The target is a secreted protein from Sphingomonadales: MSRAMNLALPEAEVKQICLSQGVSISAIEPLHSGGTRLICTTPAGAEEMRLRLRSHIIDGAVTRHRFYRPPGAQGGY

The starting antibody Fv, with heavy chain (HC) and light chain (LC) each numbered sequentially: VH: QVQLQESGPGLVKPSETLSLTCTVSGFSVTKYFLHWVRQAPGKGLEWLGVIYGNGNTRYNTPFTSRLTISVDTSKNQFSLKLSSVTAADTAVYYCARGDSPTADHWGQGTLVTVSS VL: EIVLTQSPDFQSVTPKEKVTITCRASQSVFIFLHWYQQKPDQSPKLLIKHISQSLSGIPSRFSGSGSGTDFTLTINSLEAEDAATYYCQQDYSNTYTFGQGTKLEIK

Computed backbone of the complex, before any changes:
Amino acid sequence: MSRAMNLALPEAEVKQICLSQGVSISAIEPLHSGGTRLICTTPAGAEEMRLRLRSHIIDGAVTRHRFYRPPGAQGGY
Amino acid sequence: QVQLQESGPGLVKPSETLSLTCTVSGFSVTKYFLHWVRQAPGKGLEWLGVIYGNGNTRYNTPFTSRLTISVDTSKNQFSLKLSSVTAADTAVYYCARGDSPTADHWGQGTLVTVSS
Amino acid sequence: EIVLTQSPDFQSVTPKEKVTITCRASQSVFIFLHWYQQKPDQSPKLLIKHISQSLSGIPSRFSGSGSGTDFTLTINSLEAEDAATYYCQQDYSNTYTFGQGTKLEIK
């Protein structure tokens, strides 16, 4: 299971949500095209966040900031 | 200063297409969630749809066949087209933006009347 | 579709009183419940997001609480300028919805 997702939410809100749900973040970055790329520490945490945030998932193409490359931040979303 | 302003015809004939533009200043349309919300006279707020990112859209279910929201990045504008209008589409139309799906800045609204 | 039902539809209130408005969702909206204020002849204004998160420039007398399906907007020590219609709104589902509104008037 991928640990990464692209979300139609600002980074600060994604951080607050993960904190409130006890989901550990491996990496998080803003997307240049709007929204946030989230990498959870575990696949289980990522699956929980995909369920809870399902209406905020960006399934299409996104634009990432060129220089920001945390470990595990792979994929086109 | 963040500002949003709706513009377009105030009167639209039944069966025609309602077309509105939101002109924004103080922010880029590519960085925010951009909403259209309407309010029939004396009634509550009704969310129509949102556009965000590089053209991702979500439309309220009753409008999925009639509604198109689009963005023009060169003009820093976004727009609404609602086809096949009836008297039930008479309302004040608001454009709004947010850095999340909540709407934290709103235009002043424009009344559109659908009448023969 | 998630239906939000507000209570009461209307309330006549006295300044300095505590006012409570409720919003009940037809199914869980998790934390994605927000409150808006609309004064007469004005555009809506976001007051509270994610149940209880206050926004810059919003008076501290406004607070939100609740969880899951039952949510409350509280105005501690009402002021005359708070006469408005209040709406709850959810964005948990792909179709965002507003409650029907609660109108507050000053006695």
């Amino acid at each position: 299971m991928s640990r990464a997702m692209n979300l139609a939410l600002p980074e600060a809100e994604v951080k607050q949500i993960c904190l409130s749900q006890g989901v550990s973040i491996s990496a998080i970055e803003p997307l240049h095209s709007g929204g946030t790329r989230l990498i959870c520490t575990t696949p289980a945490g990522a699956e929980e966040m995909r369920l809870r945030l399902r209406s905020h998932i960006i399934d299409g193409a996104v634009t990432r900031h060129r220089f920001y490359r945390p470990p595990g931040a792979q994929g086109g979303y | 200063q963040v500002q949003l302003q709706e513009s377009g015809p105030g009167l639209v004939k039944p069966s025609e297409t309602l077309s509105l533009t939101c002109t924004v200043s103080g922010f880029s349309v590519t960085k925010y969630f951009l909403h259209w919300v309407r309010q029939a006279p004396g009634k509550g707020l009704e969310w129509l749809g949102v556009i965000y990112g590089n053209g991702n859209t979500r439309y309220n279910t009753p409008f999925t066949s009639r509604l198109t929201i689009s963005v023009d990045t060169s003009k820093n504008q976004f727009s609404l087209k609602l086809s096949s209008v009836t008297a039930a589409d008479t309302a004040v139309y608001y454009c709004a933006r947010g850095d999340s799906p909540t709407a934290d800045h709103w235009g002043q609204g424009t009344l559109v009347t659908v009448s023969s | 579709e998630i239906v939000l039902t507000q209570s009461p539809d209307f309330q006549s209130v006295t300044p300095k009183e505590k006012v409570t408005i409720t919003c009940r969702a037809s199914q869980s909206v998790f934390i994605f419940l927000h409150w808006y204020q609309q004064k007469p002849d004005q555009s809506p204004k976001l007051l509270i997001k994610h149940i209880s998160q206050s926004l810059s420039g919003i008076p501290s007398r406004f607070s939100g609480s609740g969880s899951g399906t039952d949510f409350t907007l509280t105005i501690n020590s009402l002021e005359a300028e708070d006469a408005a219609t209040y709406y709850c709104q959810q964005d948990y589902s792909n179709t965002y919805t507003f409650g029907q509104g609660t109108k507050l008037e000053i006695k």

All structures and binding outcomes here are predictions drawn from modeled interfaces, not measurements.

The first mutant carries HC R58→F, exchanging a positive charge in CDR-H2 for an aromatic ring. The starting design, which serves as the parent, has no reliable pose, so the arginine's contacts are unknown. The substitution is predicted to leave the antibody less able to bind the target. The mutant's pose is also uncertain, and no contact explains the loss.

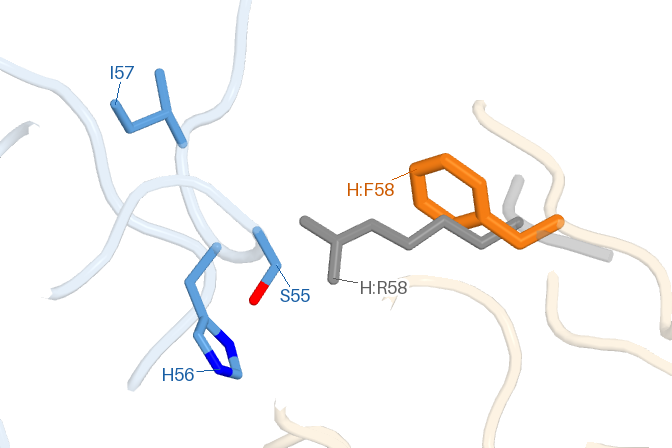
HC R58→F near target S55, H56 and I57, with the old side chain gray, the new one orange and target residues blue. Dashes in these pictures mark polar contacts in a single prediction; the text follows the consensus of the predictions, so the two can differ.

HC F33→L and HC N54→T together remove a ring from CDR-H1 and an amide from CDR-H2, neither with known partners. In the modeled complex, this mutant is predicted to bind less favorably than the parent. It finds no settled position, and the effects of the two substitutions cannot be separated.

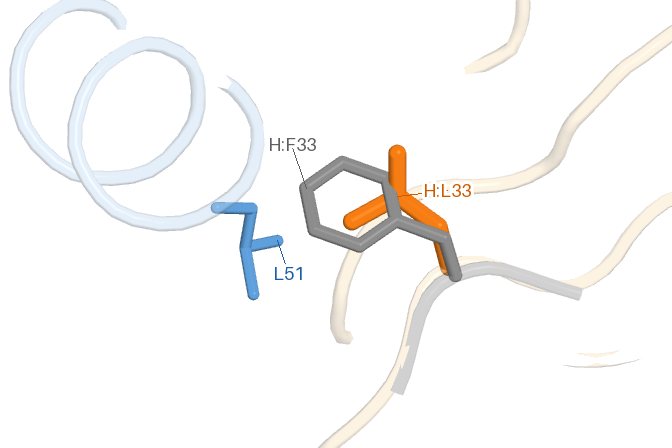
HC F33→L near target L51, with the parent laid onto the mutant's pose.

HC S100→F replaces a small polar residue in CDR-H3 with a bulky hydrophobic one. The mutant is predicted to bind less strongly than the parent. The added nonpolar surface does not produce a defined interface.

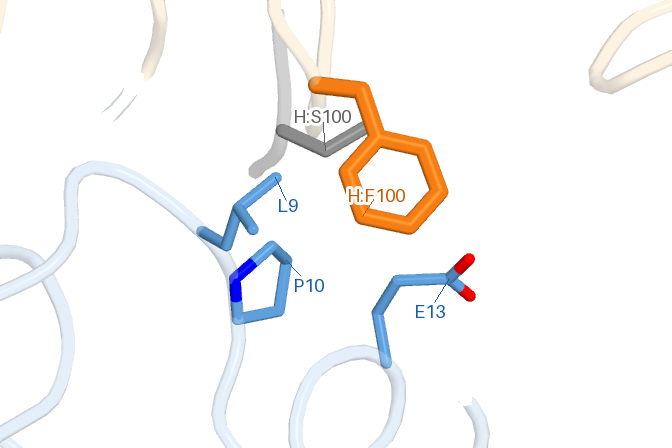
HC S100→F with target L9, P10 and E13.

LC I31→L, in CDR-L1, keeps the side chain's size and moves its branch point. The computed verdict is reduced binding. With neither complex placed reliably, the cause stays open.

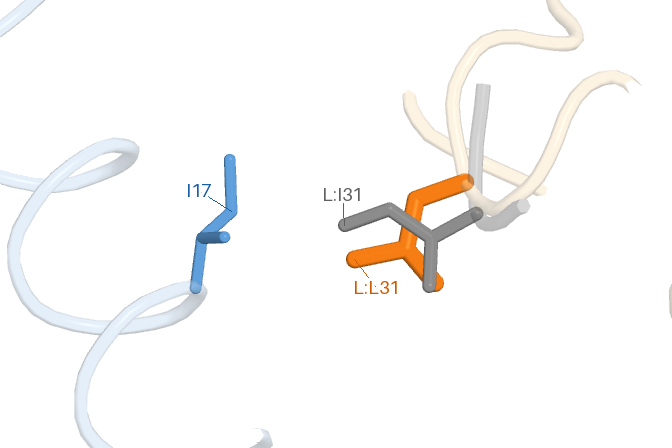
LC I31→L beside target I17.

Next door, LC F30→M trades a rigid ring for a flexible thioether. This is expected to make the antibody bind worse. Again the model offers no dependable contacts to interpret.

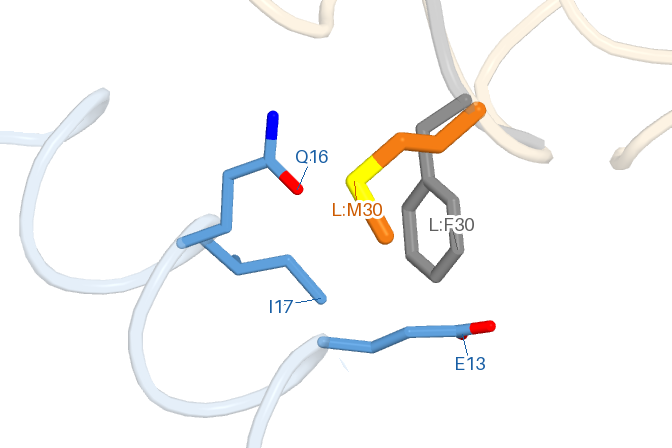
LC F30→M with target E13, Q16 and I17, the parent overlaid on the mutant's pose.

HC S100→Y revisits the CDR-H3 serine with a ring that carries a hydroxyl. The mutant is predicted to be less able to bind than the parent. Its pose is unresolved, but since phenylalanine also loses, the position may have little tolerance for bulk.

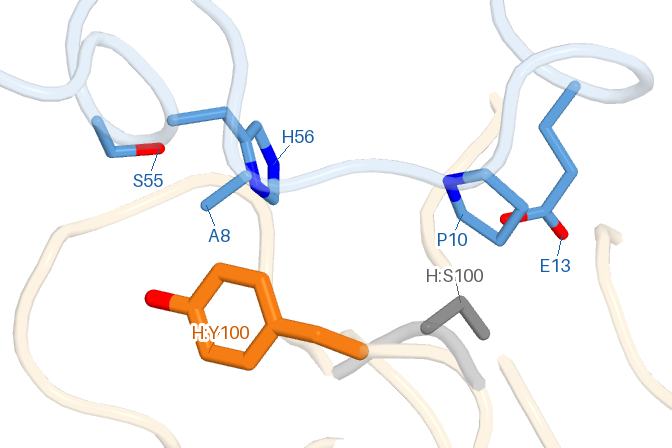
HC S100→Y with target A8, P10, E13, S55 and H56.

LC F32→Y adds a hydroxyl to a CDR-L1 ring whose partners are undetermined. In complex with the target, the mutant is computed to bind less favorably than the parent. The placement remains too doubtful to show why, and the starting design is retained.

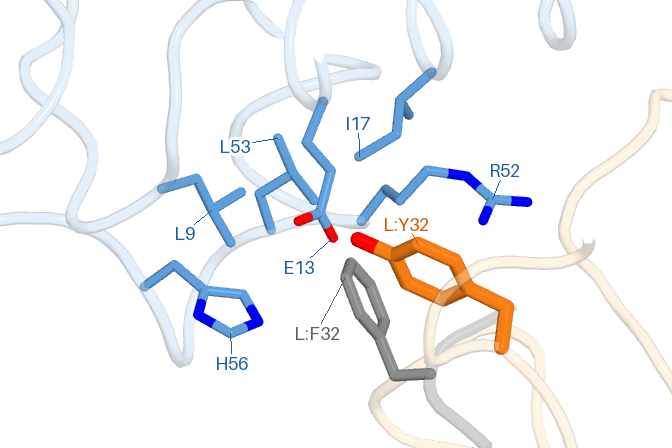
LC F32→Y among target L9, E13, I17, R52, L53 and H56.

HC N56→E replaces a neutral CDR-H2 amide, also without assigned contacts, with a longer acidic side chain. The mutant is predicted to bind far more strongly and becomes the parent. A credible pose now appears, in which HC E56 rests against target I58 and D59 and hydrogen-bonds to the backbone of D59 and G60. Carboxylates are good acceptors for backbone NH groups, and these bonds plausibly outweigh repulsion from the nearby acid of D59.

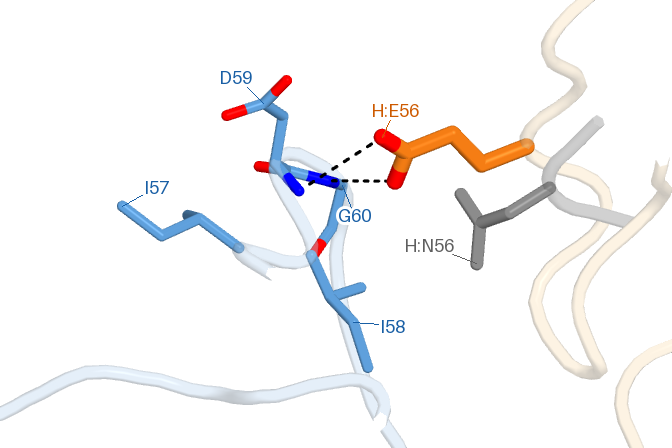
HC N56→E with target I57, I58, D59 and G60.

HC N54→F alters a CDR-H2 residue that, in this parent, hydrogen-bonds to the backbone of target A61. The modeled verdict is greatly reduced binding. The ring contacts target S33, A61, V62 and T63 but cannot form the hydrogen bond, and HC E56 loses its packing against target D59. Broader contact seems a poor exchange for a well-placed polar bond.

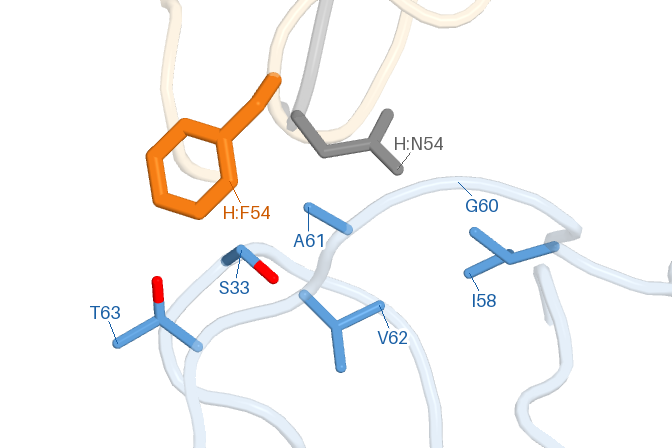
HC N54→F with target S33, I58, G60, A61, V62 and T63.

HC K31→S shortens a CDR-H1 lysine that only grazes target H32, S33 and G34. This is expected to make the antibody bind better, and it is carried forward. The serine hydrogen-bonds to the backbone of target H32. Elsewhere, LC Q53 gains a hydrogen bond to target Q16, while HC R58 loses one to the backbone of target S55. A short hydroxyl probably suits this loop better than a long, mobile, charged chain.

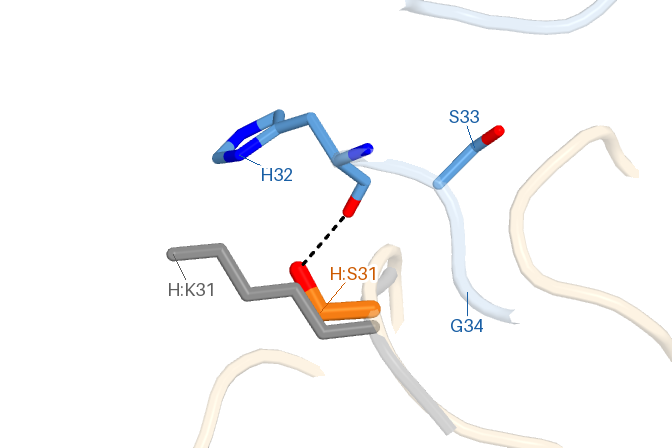
HC K31→S beside target H32, S33 and G34.

HC N54→V puts a small branched hydrocarbon in place of the amide bonded to target A61. The mutant is predicted to be far less able to bind than the parent. It no longer has a reliable pose. Because valine is compact, the result points toward lost hydrogen bonding more than excess size.

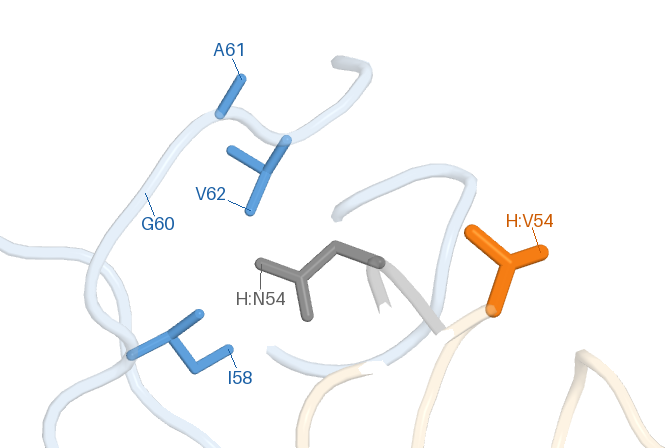
HC N54→V with target I58, G60, A61 and V62.

HC N54→I is paired with LC H50→Q, in CDR-L2. In the parent, the asparagine bonds to the backbone of target A61, and the histidine both lies against and hydrogen-bonds to target E13. The mutant's modeled binding is far less favorable than the parent's, and its placement becomes uncertain. This fits the other losses at HC N54, although the share due to LC H50→Q is unknown.

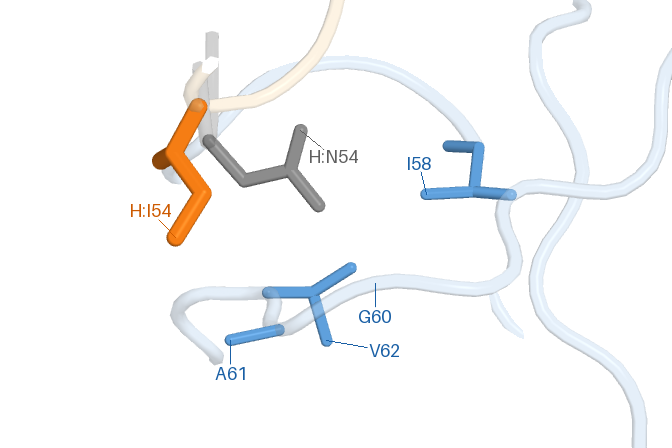
HC N54→I with target I58, G60, A61 and V62.

HC Y52→F and LC Y92→D change two tyrosines at once. The first, in CDR-H2, contacts target A8 and I58. The second, in CDR-L3, leans on and hydrogen-bonds to target R54, while its backbone bonds to target S55. The mutant is predicted to bind more strongly than the parent, and both substitutions are kept.

HC F52 retains the contact with target I58, and LC D92 forms a salt bridge with target R54. HC R58 regains its bond to the target S55 backbone but loses a salt bridge with target D59. Packing also disappears between HC E56 and target I58, and between LC N94 and target S55. The new charge pair is a plausible source of the gain, but neither substitution is tested alone.

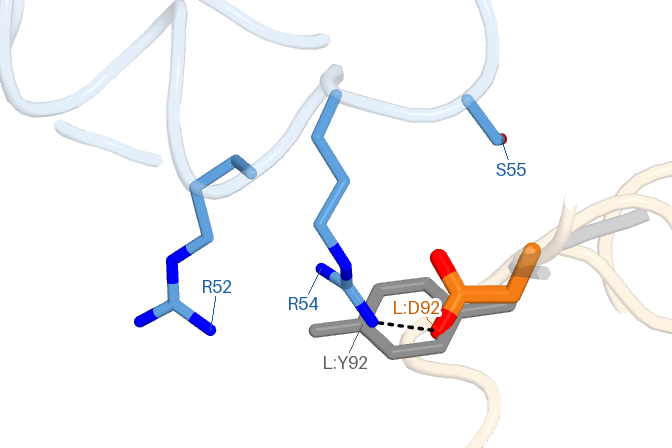
LC Y92→D with target R52, R54 and S55.

HC R58→T shortens the arginine that now hydrogen-bonds to the backbone of target S55 and I57. The computed verdict is sharply reduced binding. Threonine makes no lasting contact, and packing is lost between HC F33 and target G35, HC F52 and target I58, and HC E56 and target D59. A new bond from the LC D92 backbone to target S55 does not compensate. Arginine's reach likely helps seat the surrounding heavy-chain residues.

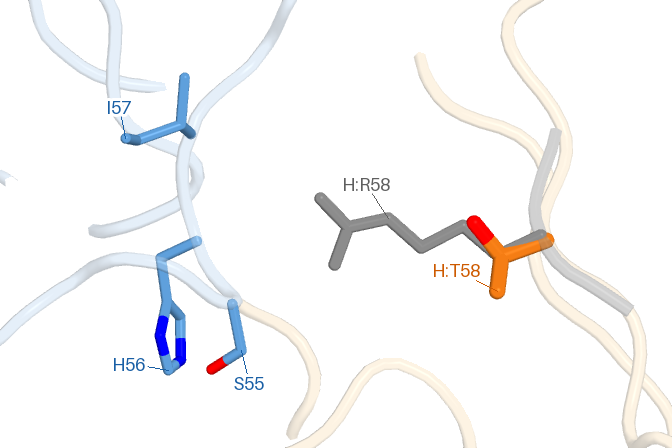
HC R58→T with target S55, H56 and I57.

HC T30→S removes a methyl group from a CDR-H1 residue that brushes target H32, S33 and G34. The antibody is expected to bind about as well as before, so the parent stays. Serine still skims target H32 and S33, suggesting that the methyl contributes little.

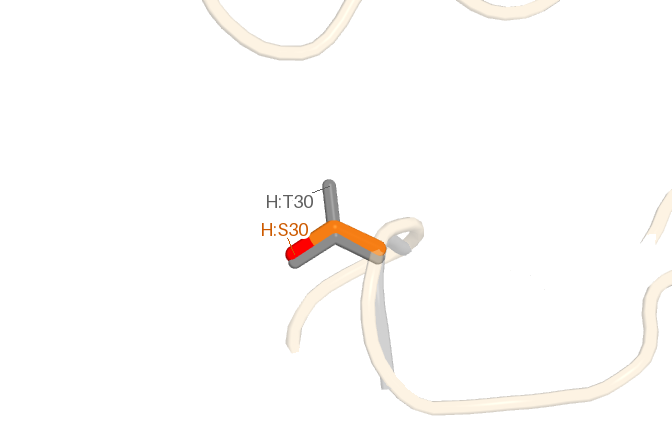
HC T30→S, with no target residue close enough to draw.

HC T30→S is then combined with LC T95→P, in CDR-L3. The HC threonine lightly touches target H32 through G34, and the LC threonine has no persistent target contact. The pair is predicted to leave the antibody less able to bind. The serine remains marginal and the proline makes no stable contact, though HC E56 gains packing against target I58 and the LC D92 backbone bonds to target S55. These contacts do not explain the loss. Since HC T30→S alone is roughly neutral, proline is the likelier cause, perhaps by constraining its loop.

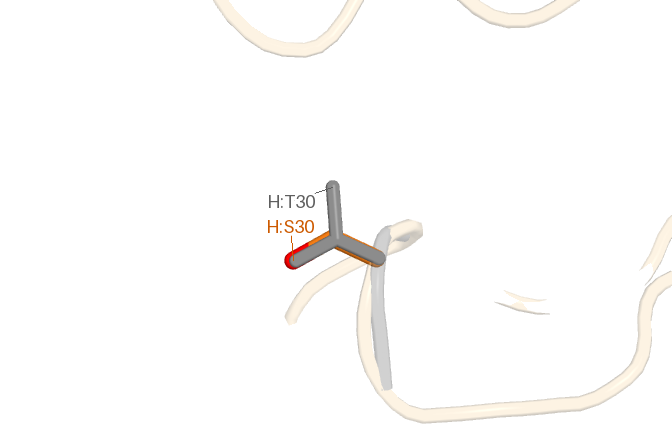
HC T30→S in the double mutant, with no target residue near enough to show.

The best design carries HC K31→S, HC Y52→F, HC N56→E and LC Y92→D, and is predicted to bind far better than the start, with a well-defined interface: VH: QVQLQESGPGLVKPSETLSLTCTVSGFSVTSYFLHWVRQAPGKGLEWLGVIFGNGETRYNTPFTSRLTISVDTSKNQFSLKLSSVTAADTAVYYCARGDSPTADHWGQGTLVTVSS VL: EIVLTQSPDFQSVTPKEKVTITCRASQSVFIFLHWYQQKPDQSPKLLIKHISQSLSGIPSRFSGSGSGTDFTLTINSLEAEDAATYYCQQDDSNTYTFGQGTKLEIK

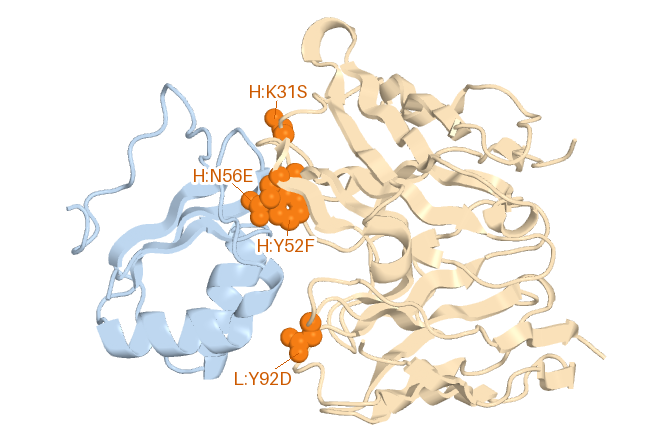
The final complex, with the target pale blue, the antibody pale orange and side chains that differ from the start as orange spheres.

The predictions favor a heavy chain that hydrogen-bonds to the target's backbone. That calls for glutamate at HC 56 for target D59 and G60, asparagine at HC 54 for A61, a long arginine at HC 58 for S55 and I57, and a small serine at HC 31 for H32. Aromatic rings supply much of the packing: HC F33 and F52 meet target I58, while LC F30 and F32, along with LC I31, gather around target I17 on a helix. The light chain also matches charges, with LC K49 opposite target E13 and LC D92 opposite target R54, and adds hydrogen bonds from LC Q53 to target Q16 and from LC D91 to target S55 and H56.

The predictions most strongly disfavor hydrophobic residues at HC 54 and shortening HC R58 to threonine. More tentatively, they argue against aromatic bulk at HC 100, proline at LC 95, and the conservative swaps tried at LC 30 through 32.